User: The target is a GntR C-terminal domain-containing protein.

Target sequence: MFNEQVRAILGARALLDDNDPRIESKWEELTEILSRDENLTLGFIQVCTKTELMFLSEVFEEIAYNLQSKRYIELLYSLDKRYPDLDLKRHIEVAESYMD

Starting binder: ERSRRLITREELAEGLLAIKKNGTAPTPDGTPMTAAEFRAYVREEYKAGNLRGVSADVLEKFLRALERQ

Here is the predicted structure of the unmutated complex.
Amino acid sequence: MFNEQVRAILGARALLDDNDPRIESKWEELTEILSRDENLTLGFIQVCTKTELMFLSEVFEEIAYNLQSKRYIELLYSLDKRYPDLDLKRHIEVAESYMD
Amino acid sequence: ERSRRLITREELAEGLLAIKKNGTAPTPDGTPMTAAEFRAYVREEYKAGNLRGVSADVLEKFLRALERQ
Repeated sequence: MFNEQVRAILGARALLDDNDPRIESKWEELTEILSRDENLTLGFIQVCTKTELMFLSEVFEEIAYNLQSKRYIELLYSLDKRYPDLDLKRHIEVAESYMD
Repeated sequence: ERSRRLITREELAEGLLAIKKNGTAPTPDGTPMTAAEFRAYVREEYKAGNLRGVSADVLEKFLRALERQ
């Protein structure tokens, strides 16, 4: 199931120290799976946990580049309002810069 | 000998945002870079192996975003 697959990748990322070179492969896996289908990606982001959203922010801009979805950007800003302590605004501004 | 600090994706993103907002990216030496200078700088640092967590695909996307600024 799509959401279970995304959660497995995010769970694997969460277990790696920030200096672990294997993080790059998790970023690639997240970017690939979350670039497949706009509706599946939006559906996951709407139900992901706060911790999952924090790690997902590391690849916001790649997903933005691949999907070119204004709906995706709008959803991210709504989650910034919901979780102001995650400081997502700067990450979302970067993601917007990857939009055509 | 390989003694150097690696440039993070966050630092690249900060440079991108600075160019978007101010027209230039800051440098460690204090001399600001234009978008064209920053693209050349990033390309050279990639060739030198100084960009942490940046594959060729990530680099291409980043450079395209810079061109839009």

Reply: All structures and binding effects discussed here are computed predictions rather than measurements.

User: In the binder's first helix, Arg9 rests on target Trp27, hydrogen-bonds to the Glu58 backbone and forms salt bridges with Glu61 and Glu62. What does arginine 9 to tryptophan do?

Reply: It is predicted to impair binding severely, and no reliable bound arrangement emerges. Tryptophan offers bulk but no positive charge, which this acidic patch probably needs.

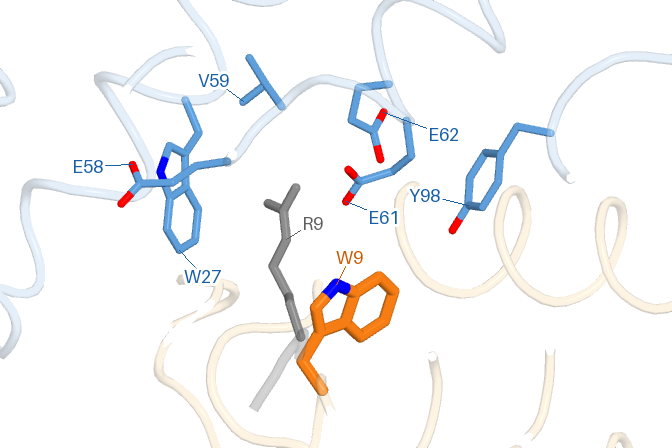
Arginine 9 to tryptophan, with the old side chain gray, the new one orange, and target residues including Trp27, Glu58, Glu61 and Glu62 blue. In every panel, a dashed line is a polar contact in that particular model; the discussion ignores those that don't recur across predictions.

User: Lys20, in the same helix, grazes target Glu93, Glu96 and Ser97. What about lysine 20 to tyrosine?

Reply: This mutant is a much poorer predicted binder. Tyr20 makes no lasting target contact. Even a loosely placed lysine may help by attracting nearby glutamates.

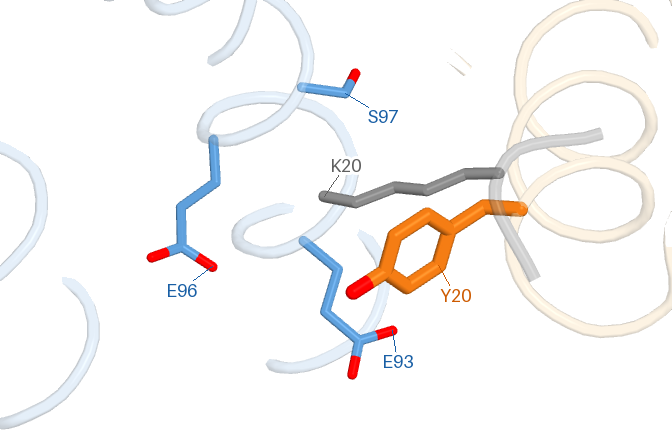
Lysine 20 to tyrosine, beside target Glu93, Glu96 and Ser97.

User: Back at the residue facing target Trp27, Glu58, Glu61 and Glu62, how does arginine 9 to asparagine fare?

Reply: The predicted effect is strongly negative, with no dependable docking. Asparagine can hydrogen-bond but is short and neutral, so both replacements here suggest that arginine's far-reaching charge matters.

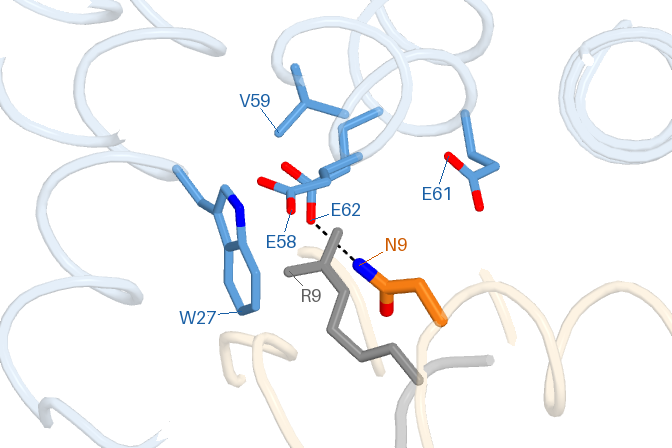
Arginine 9 to asparagine, with target Trp27, Glu58, Glu61 and Glu62.

User: Leu17, in the first helix, nestles against target Arg90, Glu93 and Val94. And leucine 17 to tyrosine?

Reply: It is expected to reduce affinity. Tyr17 touches the same residues, while binder Arg68 shifts its hydrogen bond from the backbone of target Tyr98 to that of Met99. These contacts do not clearly explain the loss; perhaps the ring fits less well.

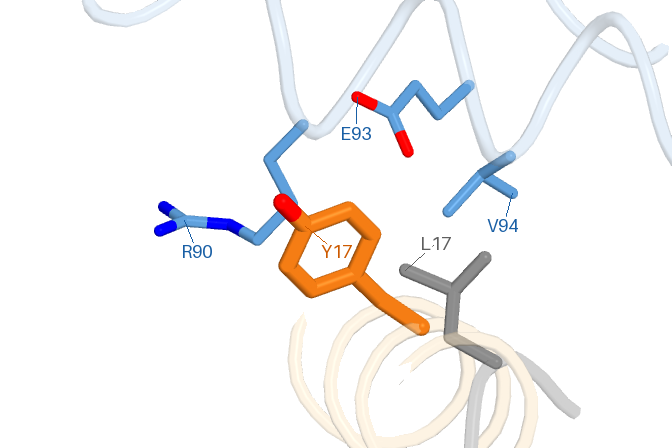
Leucine 17 to tyrosine, with target Arg90, Glu93 and Val94.

User: Arg68, in the binder's third helix, hydrogen-bonds to the target's Tyr98 backbone and lies against Asp100, forming a salt bridge. What follows from arginine 68 to histidine?

Reply: Predicted binding is essentially unchanged. His68 only brushes Asp100, suggesting that the arginine's contacts at the target's chain end add little.

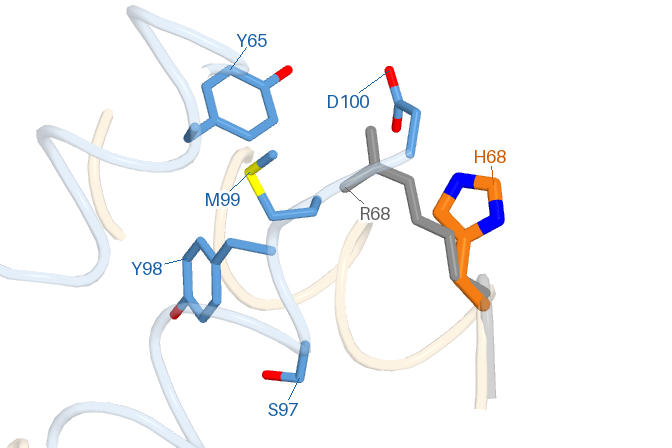
Arginine 68 to histidine, near target Tyr98, Met99 and Asp100.

User: Leu16, in the first helix, lightly touches target Val94, Ser97 and Tyr98. What about leucine 16 to isoleucine?

Reply: It is predicted to impair binding greatly, leaving the binder's placement uncertain. Isoleucine branches next to the backbone, which may disturb the helix or its packing.

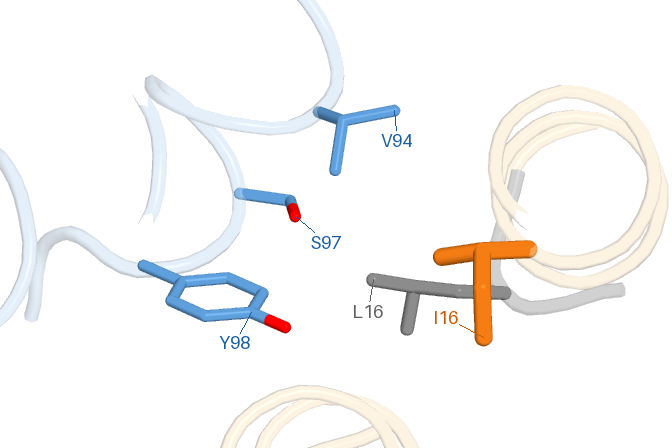
Leucine 16 to isoleucine, with target Val94, Ser97 and Tyr98.

User: And leucine 16 to phenylalanine, at that same glancing contact?

Reply: This too is a far poorer predicted binder, without a convincing complex. Since both alternatives are hydrophobic, leucine's particular shape probably matters.

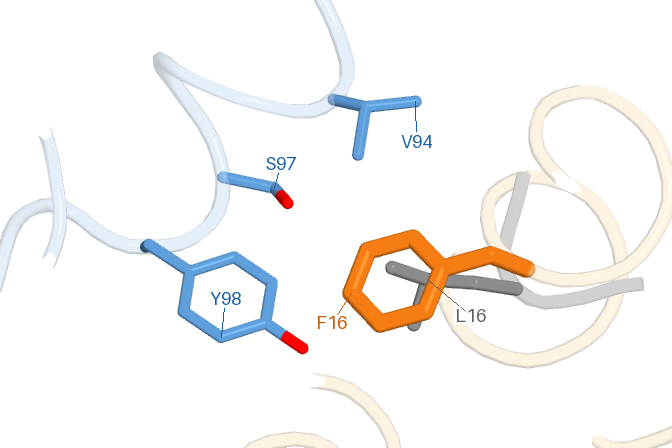
Leucine 16 to phenylalanine, with target Val94, Ser97 and Tyr98.

User: Asp57, in the third helix, sits near the likewise negative target Glu62. What does aspartate 57 to histidine do?

Reply: The predicted effect is negative. His57 has no stable target partner, and binder Arg52 loses its hydrogen bond to the target's Asn19 backbone. Indirect costs may outweigh any relief of charge repulsion.

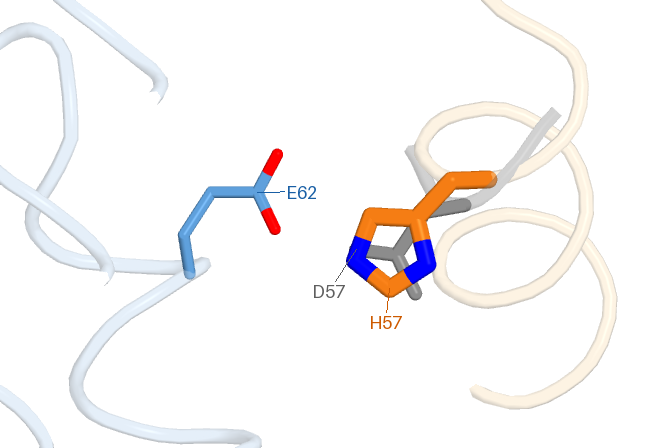
Aspartate 57 to histidine, near target Glu62.

User: How about leucine 17 to valine, where leucine meets target Arg90, Glu93 and Val94?

Reply: It is expected to reduce affinity sharply, and no trustworthy binding geometry appears. Valine may be too short and tyrosine too bulky for a spot that suits leucine.

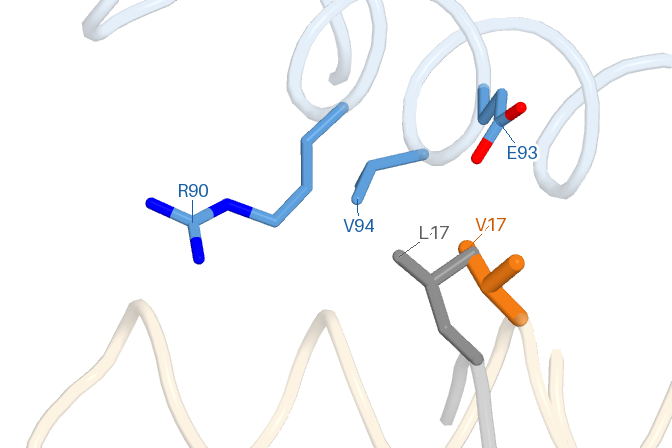
Leucine 17 to valine, with target Arg90, Glu93 and Val94.

User: What of arginine 68 to methionine, replacing the partner of target Tyr98 and Asp100?

Reply: The predicted effect is neutral, so the starting design remains the parent. Met68 leans on Asp100 without the salt bridge or hydrogen bond, again implying that both are dispensable.

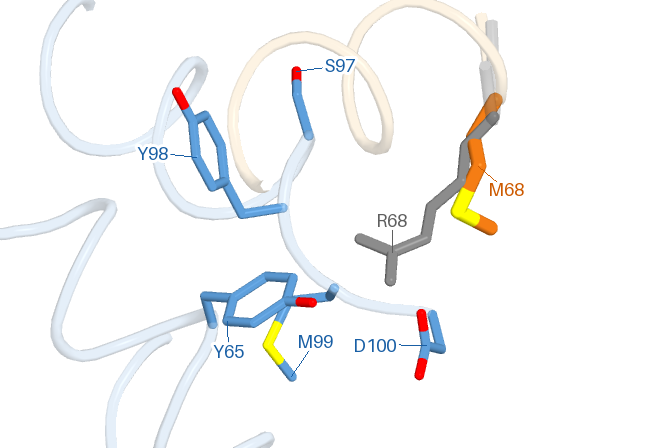
Arginine 68 to methionine, near target Tyr98, Met99 and Asp100.

User: Ala13, in the first helix, sits against target Val94. What happens with alanine 13 to arginine?

Reply: It is predicted to improve binding, and this mutant becomes the parent. Arg13 keeps the Val94 contact, hydrogen-bonds to the target's Glu58 backbone and forms a salt bridge with Glu61. Binder Arg9 gives up its bridges to Glu61 and Glu62, but the new arginine's combination of packing and charge apparently more than compensates.

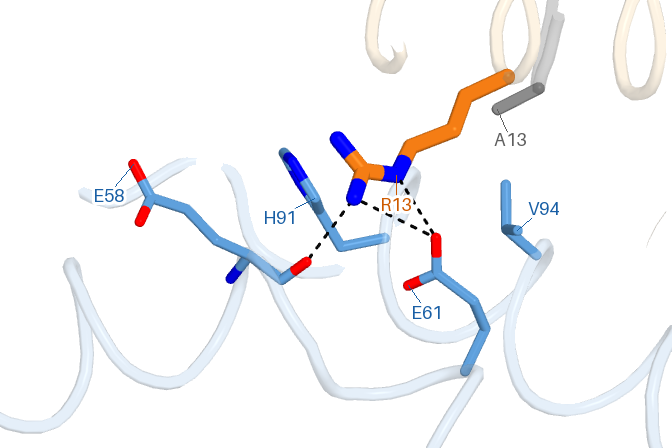
Alanine 13 to arginine, with target Glu58, Glu61, His91 and Val94.

User: Lys21, further along that helix, has no consistent target contact. And lysine 21 to glutamate?

Reply: This is a better predicted binder and becomes the parent, retaining Arg13. Glu21 forms a salt bridge with target Arg90, while binder Glu10 loses its own. The new pairing seems to outweigh both that loss and the nearby negative charge of target Glu93.

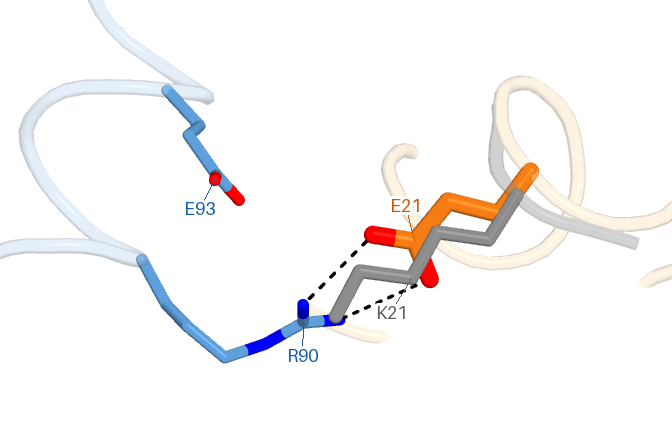
Lysine 21 to glutamate, with target Arg90 and Glu93.

User: Glu14, in the first helix, also pairs with target Arg90. What does glutamate 14 to aspartate do?

Reply: Expected affinity stays about level with the parent's. The shorter Asp14 scarcely reaches Arg90, but binder Glu21 may cover for it.

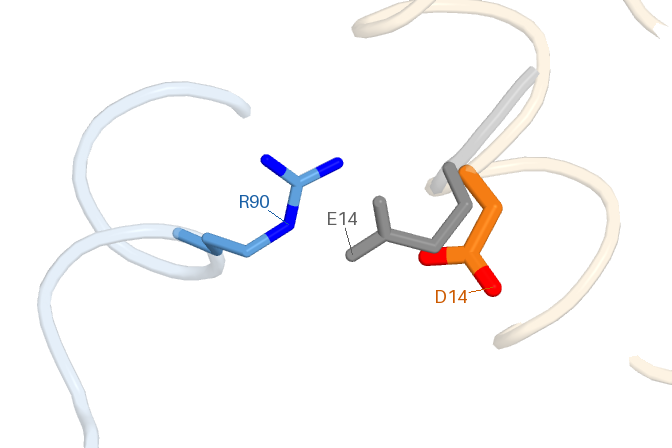
Glutamate 14 to aspartate, beside target Arg90.

User: Val54, in a binder loop, just skims target Glu24. What about valine 54 to asparagine?

Reply: The predicted effect is strongly negative. Asn54 holds no target contact. Binder Glu10 loses a hydrogen bond to target His91, and binder Arg52 its packing against target Asn19, although the binder's Gly53 backbone now bonds to target Glu24 and its Phe62 meets target Tyr98. These scattered shifts suggest that valine helps maintain the binder's shape.

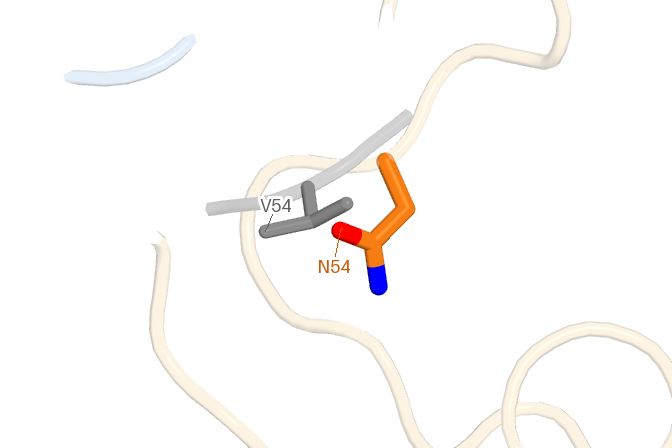
Valine 54 to asparagine in the binder.

User: Arg68 still engages target Tyr98 and Asp100. How does arginine 68 to lysine compare?

Reply: It is a comparable predicted binder. Lys68 hydrogen-bonds to the backbones of target Ser97 and Met99, and binder Arg64 picks up a salt bridge with Asp100. This edge appears to accept several arrangements.

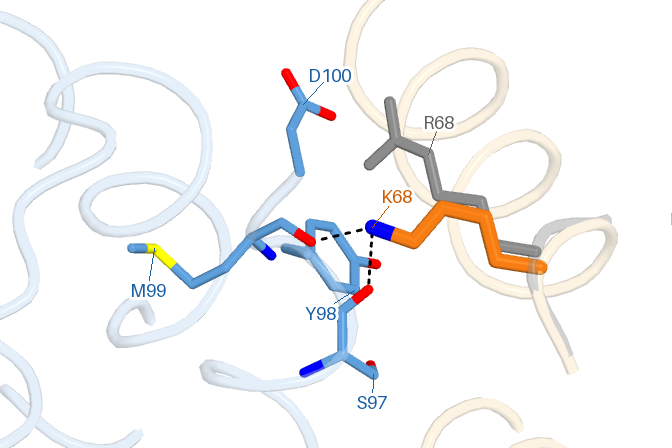
Arginine 68 to lysine, with target Ser97, Tyr98, Met99 and Asp100.

User: Phe38, in the binder's second helix, has no persistent contact with the target. And phenylalanine 38 to tyrosine?

Reply: Predicted binding hardly changes. Tyr38 does not engage the target either, which likely explains why the added hydroxyl matters little.

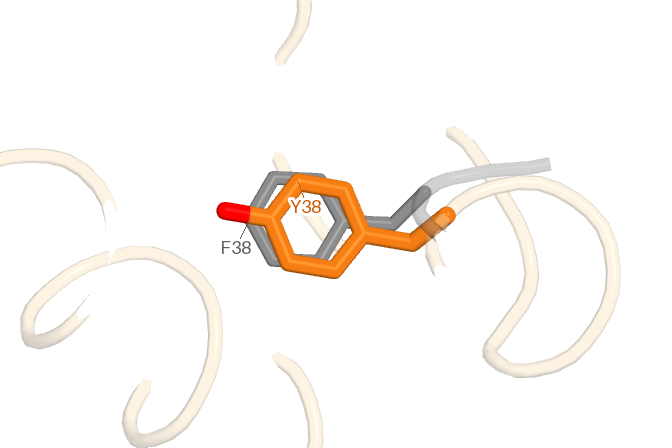
Phenylalanine 38 to tyrosine in the binder.

User: Arg64, in the third helix, hydrogen-bonds to target Tyr65. What comes of arginine 64 to methionine?

Reply: Affinity is expected to stay much the same, and the parent is kept. Met64 only grazes Tyr65, so the hydrogen bond probably contributes little.

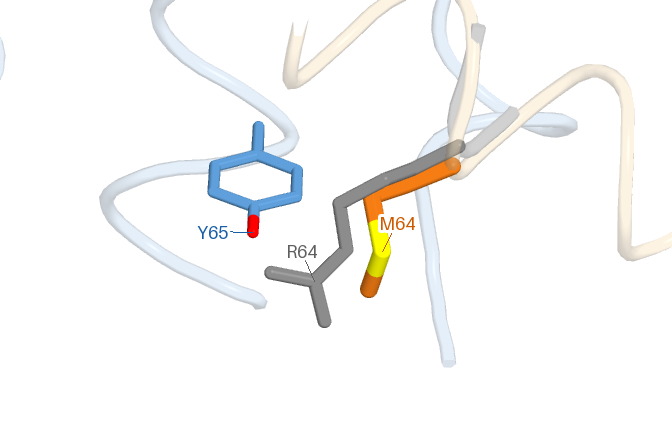
Arginine 64 to methionine, beside target Tyr65.

User: Which design comes out best, and what does this target want?

Reply: The best combines alanine 13 to arginine with lysine 21 to glutamate. It is a far better predicted binder than the starting design, with a confidently modelled interface.

Final binder: ERSRRLITREELREGLLAIKENGTAPTPDGTPMTAAEFRAYVREEYKAGNLRGVSADVLEKFLRALERQ

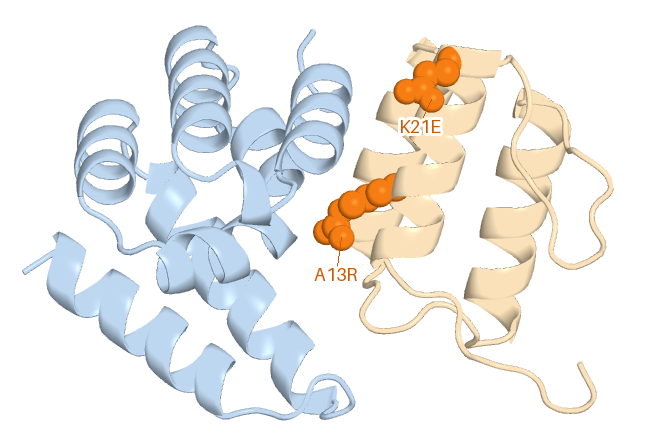
The whole complex, with the target pale blue, the binder pale orange, and binder Arg13 and Glu21 as orange spheres.

The predictions favor a first helix that matches the target's charges: arginines at 9 and 13 toward the acidic patch around target Glu58 and Glu61, and glutamate at 21 toward target Arg90, with either acidic residue at 14. They also favor leucine at 17 against target Val94, and keeping binder Leu16, Lys20, Val54 and Asp57, whose sparse contacts seem to understate their value.

In the third helix, binder Lys61 pairs with target Glu62 and, along with binder Ala65, rests against target Tyr98, though no mutant tests either position. Binder positions 38, 64 and 68 tolerate the replacements tried.

For predicted binding, the changes to avoid are removing the charge at 9, reshaping the leucines at 16 or 17, and placing tyrosine at 20, asparagine at 54 or histidine at 57.